Mutating a minibinder against a GNAT acetyltransferase domain

The target is an acetyltransferase (GNAT) domain-containing protein from Pseudomonadota.

Target sequence: MPDLHIVSMADAPRVAEAVAALLQELDPTGHRTATTLFPVVTETLSLQSVTGILATDEKGTAGLVMLNDCAAIYAGGRFGEITELWIRPDLRSQGLASRMLHKVREIGATRGWHRIEVGAPNRATWARTLAFYQREGFAEVGPRLRCLL

Starting binder sequence: MSKIQKELKKIIKDLKKALKKTDDLKEKNKLLLDALFKMAKAIKKYGANTPDDEKFVEEKLRELRELFDELEAEIKKQ

Predicted starting complex, target first:
């Protein structure tokens, strides 16, 4: 059973590897690797508003959840945003994602979050992910739009 | 050797030398964090522009991860 811990800067190489694996699954044509991500990982982990949860087992990194501590008037004040969720493929459908999401809820309760939000990557690959979040109590609220700067 | 390879080799070499000079776990953690940020800065500045660079960077990041794992294990024994 994988152990969960709060990410520290010492975990930056593991975080970079996990996010690289996630992004490669979401966009196989991309060229984002642990190497190219490492600087932005260290910068992101330095932010006070960012929290991570790593799951580890005897093989190494079993899962990652990355969180923003956010505030919005429409959300009633303070809330959490899940920015990455990744489970190592051999551990999928075994309850680890649910365990990690339970930890997110505990953090949110301690911090006074009014809700947790998560964005979908795209509709073509979203169905299993959406079903998971719906079983966990999430509801779709609308599309997410991006404008690059 | 490319600029990124030379820089990362130096960072890891200096780190390992400094780690041998102390048994203080708090000082070891500081040395590892300093090396981590130096590697991040070097990668941002020079990039990994060839497959050889990418492989070399991946090797050095793995070495850093292993050194952090060793330190964590030492801390848990106390």
């Amino acid at each position: 059973m994988p152990d969960l811990h709060i990410v520290s800067m010492a975990d930056a190489p593991r975080v970079a590897e996990a996010v690289a694996a996630l992004l490669q699954e979401l966009d196989p044509t991309g060229h984002r690797t642990a190497t190219t991500l490492f600087p932005v990982v260290t910068e992101t982990l330095s932010l006070q508003s960012v929290t991570g949860i790593l799951a580890t087992d005897e093989k190494g990194t079993a899962g990652l959840v990355m969180l923003n501590d956010c505030a919005a008037i429409y959300a009633g004040g303070r809330f959490g945003e899940i920015t990455e969720l990744w489970i190592r493929p051999d551990l999928r459908s075994q309850g680890l994602a649910s365990r990690m999401l339970h930890k997110v809820r505990e953090i949110g309760a301690t911090r006074g979050w009014h809700r947790i939000e998560v964005g979908a990557p795209n509709r073509a690959t979203w169905a299993r992910t959406l079903a998971f979040y719906q079983r966990e109590g999430f509801a779709e609220v609308g599309p997410r739009l991006r404008c690059l700067l | 050797m490319s600029k990124i390879q030379k820089e990362l080799k130096k960072i890891i070499k200096d780190l390992k030398k400094a780690l041998k000079k102390t048994d203080d776990l708090k000082e070891k953690n500081k040395l590892l964090l300093d090396a981590l940020f130096k590697m991040a800065k070097a990668i941002k500045k020079y990039g990994a522009n060839t497959p050889d660079d990418e492989k070399f960077v991946e090797e050095k990041l793995r070495e850093l991860r292993e050194l952090f794992d060793e330190l964590e294990a030492e801390i848990k024994k106390q």

All structures and binding effects described here were computed, and none was confirmed by experiment.

Mutant 1. The modeled complex suggested that F37V loosened binding relative to the parent, here the starting binder. Phe37, in the binder's second helix, had rested against target Met9, whereas valine made no lasting contact. The shorter side chain probably could not reach the methionine, and a new contact between binder Leu36 and target Ala12 did not compensate. The parent was kept.

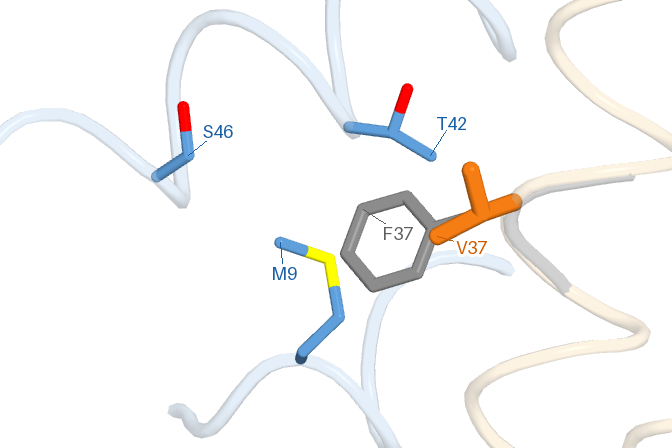
F37V near target Met9, Thr42 and Ser46, with the old side chain gray, the new one orange and target residues blue. Throughout, dashed lines are the polar contacts of just the one model drawn; the text counts only contacts that most of the models share.

Mutant 2. Consider E54V, in the binder's third helix. Predicted affinity fell below the parent's. Glu54 had hydrogen-bonded to target Thr33 and Thr35 and lain against both. Valine has no polar side-chain atoms to offer a threonine hydroxyl, and only a backbone hydrogen bond to Thr35 remained, which likely explained the loss. Glu54 stayed.

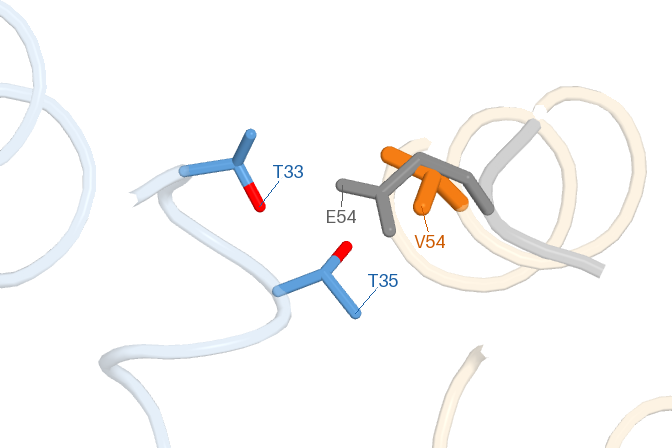
E54V with target Thr33 and Thr35.

Mutant 3. For L61Q/R65L, both in the third helix, the predicted verdict was unfavorable. Gln61 kept the leucine's contact with target Phe38 and added Pro13. Leu65 still met target Pro13 and Arg14 but lost the arginine's salt bridge to Glu17. Placing a polar amide against an aromatic ring may have been costly, although the two mutations could not be judged separately. Neither was kept.

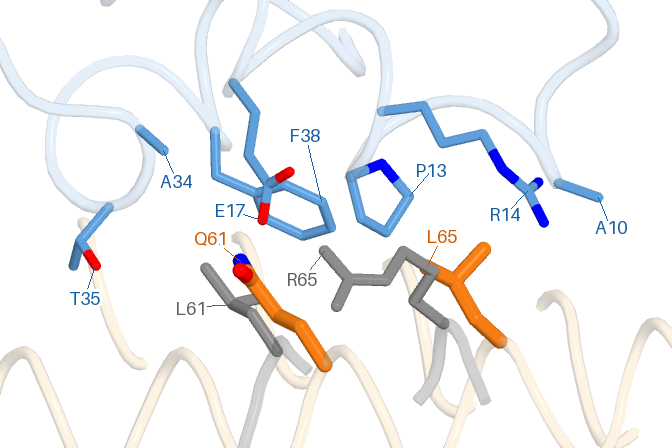
L61Q/R65L among target Pro13, Arg14, Glu17 and Phe38.

Mutant 4. E54N/F68W was predicted to be unfavorable for binding. Asn54 preserved the hydrogen bonds to target Thr33 and Thr35 but no longer nestled against them. Farther along the third helix, Trp68 contacted target Ala10, just as phenylalanine had. Either the shorter reach at 54 or the extra bulk at 68 could have been responsible, and the parent stood.

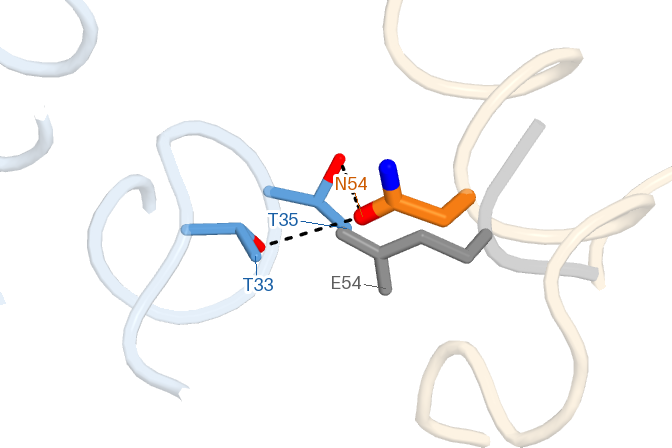
E54N beside target Thr33 and Thr35.

Mutant 5. Once F37V/E58D was made, the modeled interaction was severely undermined. Val37 again lost hold of target Met9, while binder residue 58, in the third helix, only grazed target Thr35 as either acid. The drop exceeded that for F37V alone, suggesting an added cost from E58D. The contacts did not explain it, though aspartate generally suits a helix less well than glutamate. The pair was discarded.

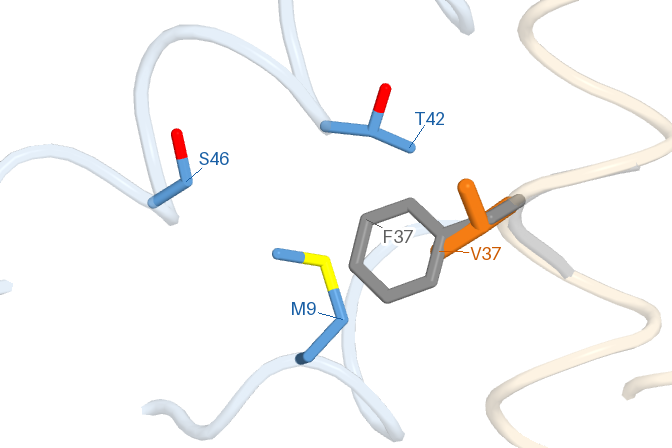
F37V with target Met9, Thr42 and Ser46.

Mutant 6. The L33F/F37L variant's predicted affinity decreased sharply. Both positions, a turn apart on the second helix, had contacted target Met9. Phe33 still did, but Leu37 lost the methionine and merely brushed target Thr42. Moving the aromatic ring along the helix thus did not appear to replace its role at 37, though either mutation could have contributed. The parent was unchanged.

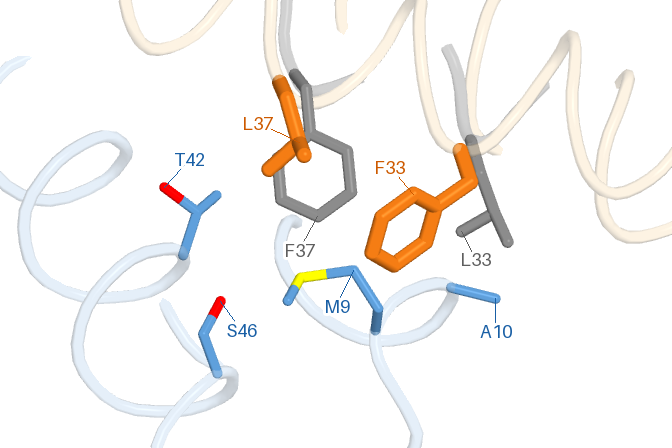
L33F/F37L near target Met9, Ala10, Thr42 and Ser46.

Mutant 7. The model suggested that V57H greatly loosened binding. Val57, in the third helix, had sat against target Thr35. Histidine kept that contact, hydrogen-bonded to the threonine and reached target Phe38. However, binder Glu54 lost its hydrogen bond to target Thr33, and binder Arg65 lost contact with target Pro13. The ring may have crowded a space suited to valine, so that its own gains came at its neighbors' expense. Val57 was retained.

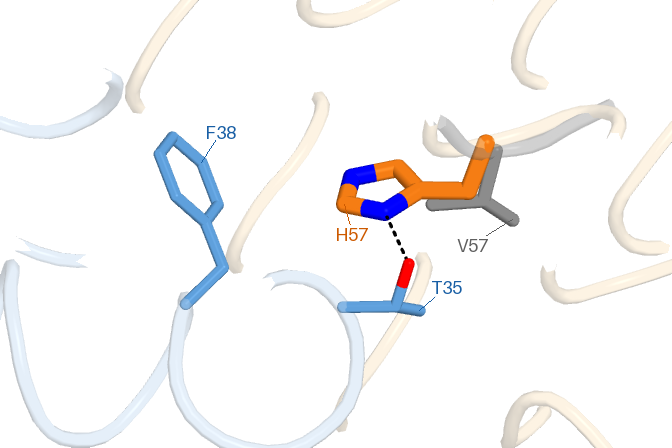
V57H beside target Thr35 and Phe38.

Mutant 8. Next consider L61W, which lowered predicted affinity relative to the parent. Leu61 had touched only target Phe38, whereas tryptophan also spread over Pro13, Ala34 and Thr35. Meanwhile binder Glu54 lost its hydrogen bond to target Thr33 and its packing against Thr35. The large indole plausibly disturbed that polar anchor, a reminder to look beyond the mutated residue. It was not adopted.

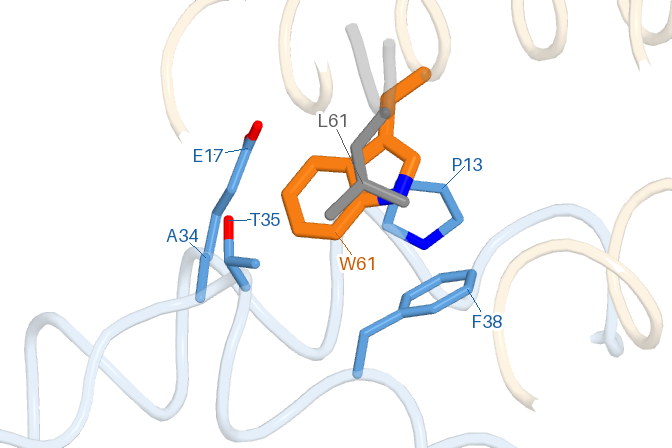
L61W among target Pro13, Ala34, Thr35 and Phe38.

Mutant 9. With L33F alone, the computed verdict was unfavorable. Phenylalanine kept the leucine's contact with target Met9 and added Ala10, so the contacts gave no clear reason for the decline. The loss was milder than in mutant 6, implying that F37L had added to the damage there. Leu33 remained.

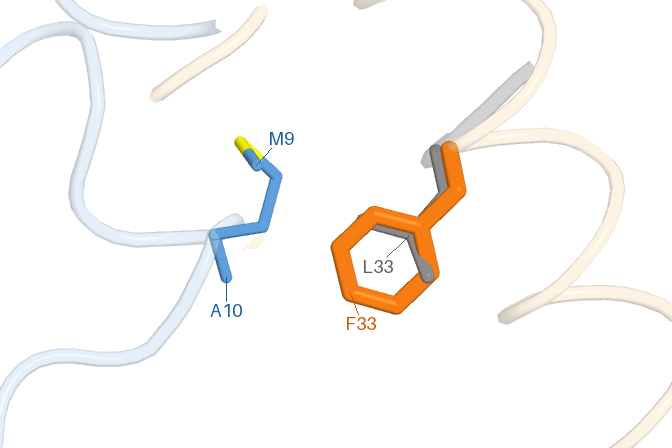
L33F with target Met9 and Ala10.

Mutant 10. I43V/K44H, in the second helix, was unfavorable for predicted binding. Both new residues still met target Pro39. However, valine, one carbon smaller than isoleucine, lost target Phe38, and histidine, shorter than lysine and usually uncharged, lost the salt bridge to target Glu43. Either loss could have accounted for the result, and neither mutation was carried forward.

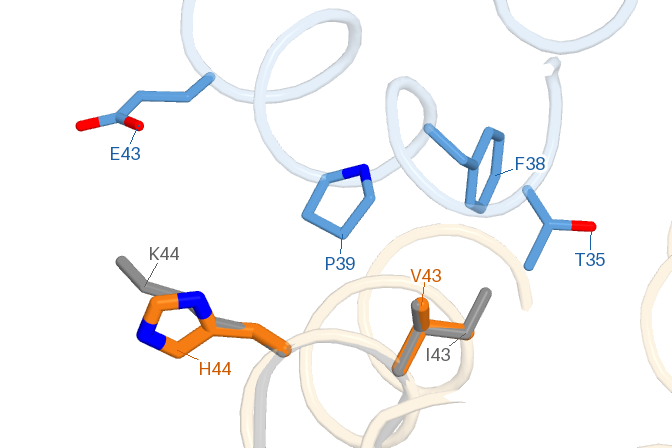
I43V/K44H near target Phe38, Pro39 and Glu43.

Mutant 11. With F37M in place, the modeled interaction stayed about as strong as the parent's. Met37 kept the contact with target Met9 and added Thr42, while binder Leu36 traded target Thr42 for Ala12. Together with the valine and leucine mutants, this suggested that position 37 needed a nonpolar side chain long enough to reach Met9, but not necessarily a ring. With no clear gain, Phe37 stayed.

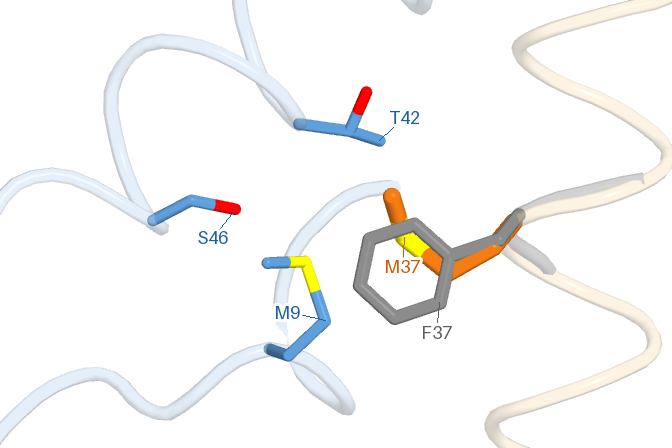
F37M with target Met9, Thr42 and Ser46.

Mutant 12. The N29Y variant's predicted affinity increased. Asn29, in the second helix, had made no stable contact with the target, whereas tyrosine lay against target Ala10. The ring probably extended the nonpolar interface by covering the alanine's methyl group, and no existing contact was lost. This mutant became the parent.

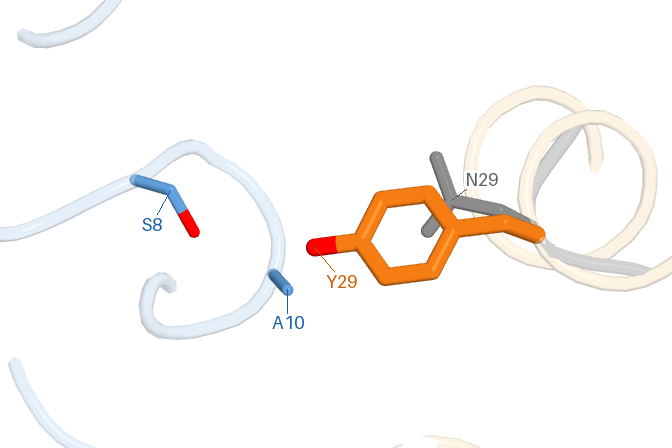
N29Y near target Ser8 and Ala10.

Mutant 13. The modeled complex indicated that L36F/E58R bound far more loosely than the new parent. Leu36, in the second helix, had contacted target Met9, Phe38 and Thr42. Phenylalanine kept only Phe38 of these and met Ala10 and Pro13 instead, while binder Arg65 lost Pro13. Arg58 just skimmed target Ala34 and Thr35. A poorly fitting ring at 36 was a plausible cause, but the charge reversal at 58 could not be excluded. Both were dropped.

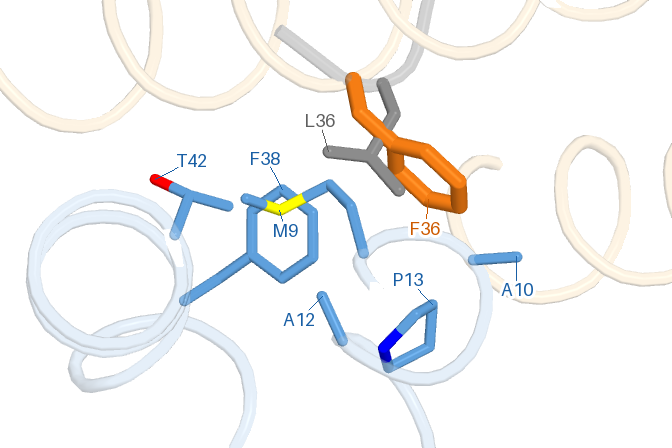
L36F among target Met9, Ala10, Pro13, Phe38 and Thr42.

Mutant 14. Consider E54V again, now in the parent carrying Tyr29. Predicted affinity was lowered. As before, the glutamate's hydrogen bonds and packing with target Thr33 and Thr35 gave way to a backbone hydrogen bond to Thr35. The polar anchor apparently still mattered despite the gain elsewhere, and Glu54 was kept.

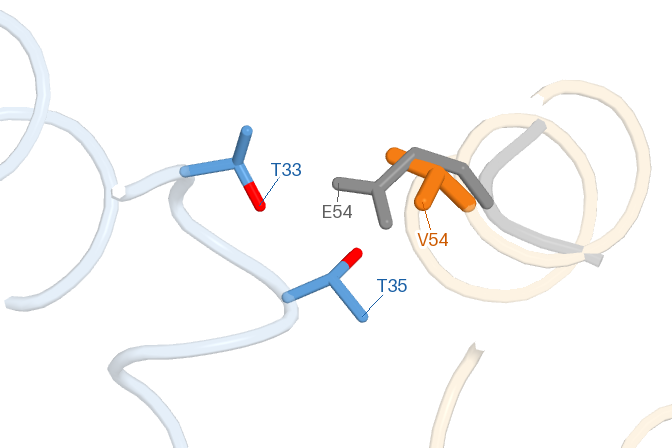
E54V beside target Thr33 and Thr35.

Mutant 15. For D69P, the predicted verdict was strongly unfavorable. Asp69, in the third helix, had formed a salt bridge with target Arg14, while proline made no persistent contact. Proline also lacks the backbone NH that a helix uses for hydrogen bonding, so the loss may have reflected helix distortion as well as the missing charge. The parent stood.

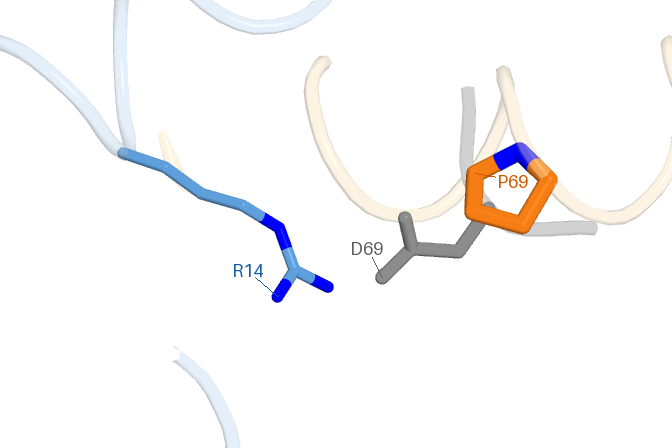
D69P with target Arg14.

Mutant 16. E72N was essentially neutral for predicted binding. Binder residue 72, late in the third helix, hardly reached target Ala10 as either glutamate or asparagine. Its charge and length therefore seemed to matter little at this edge of the interface. The mutation was not taken up.

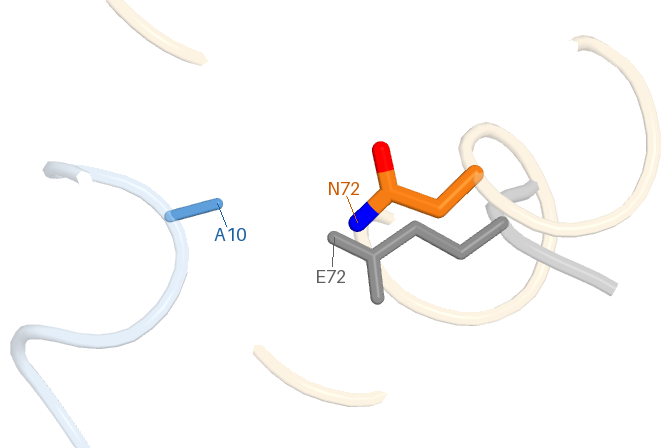
E72N near target Ala10.

Mutant 17. Once L61F/R65T was made, the modeled interaction was strengthened. Phe61 extended the leucine's contact with target Phe38 to Pro13, Ala34 and Thr35, as tryptophan had, but without disturbing binder Glu54. Thr65 only grazed target Pro13 and Arg14. It gave up the salt bridge to target Glu17 but also removed a positive charge that had sat close to Arg14. Better filling, reduced repulsion or both may have helped. The pair joined N29Y in the parent.

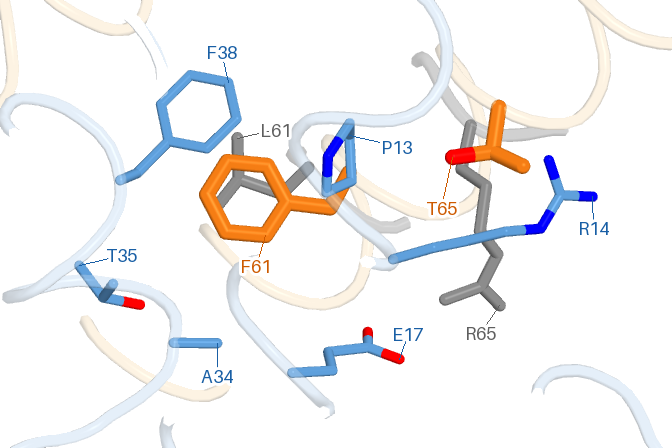
L61F/R65T among target Pro13, Arg14, Glu17, Ala34, Thr35 and Phe38.

Mutant 18. The E54Q/F61L variant's predicted affinity was roughly maintained. Gln54 kept the hydrogen bond to target Thr33 and the packing against Thr35, but lost the other contacts with that pair. Leu61 again touched only target Phe38. Unless the two mutations offset each other, neither the charge at 54 nor the ring at 61 was essential, which hinted that R65T had contributed to the preceding gain. The parent was retained.

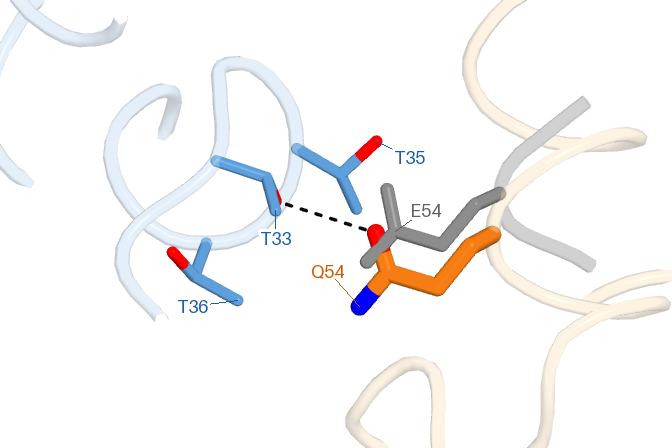
E54Q with target Thr33, Thr35 and Thr36.

The best design overall was mutant 17, which carried N29Y/L61F/R65T. It was predicted to bind far better than the starting binder, and its interface was modeled with confidence.

Final binder sequence: MSKIQKELKKIIKDLKKALKKTDDLKEKYKLLLDALFKMAKAIKKYGANTPDDEKFVEEKFRELTELFDELEAEIKKQ

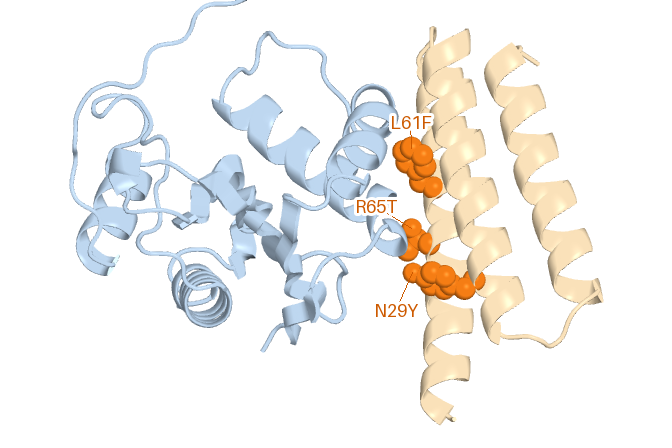
The final complex, with the target pale blue, the binder pale orange and the N29Y/L61F/R65T side chains as orange spheres.

For this target, the predictions favored a closely fitted nonpolar surface over Met9, Ala10, Pro13, Phe38, Pro39 and Thr42. On the binder's second helix, Leu33, Leu36, Ala40 and Ile43 supplied compact aliphatic side chains, and position 37 needed the reach of phenylalanine or methionine. Tyrosine at 29 was the only mutation to improve predicted binding on its own, although its contact with target Ala10 was not a steady feature of the final model. On the third helix, the favored residues were a small valine at 57, phenylalanine or possibly leucine at 61, and phenylalanine at 68.

Around that core, the predictions favored glutamate, or possibly glutamine, at binder position 54 to hydrogen-bond with the target's Thr33 and Thr35 site. Binder Lys44 paired with target Glu43, and binder Asp69 with target Arg14, though neither charge was tested in isolation from other effects. A small, uncharged threonine at binder position 65 accompanied the best results.

The binder mutations to avoid, according to the models, were valine at 37 or 54, proline at 69, and oversized residues such as phenylalanine at 33, histidine at 57 and tryptophan at 61. Phenylalanine at 36 and substitutions at 58 were also suspect, but appeared only in pairs. Extra contacts alone did not ensure better predicted binding, particularly when they came at the cost of Glu54's hold on the target threonines.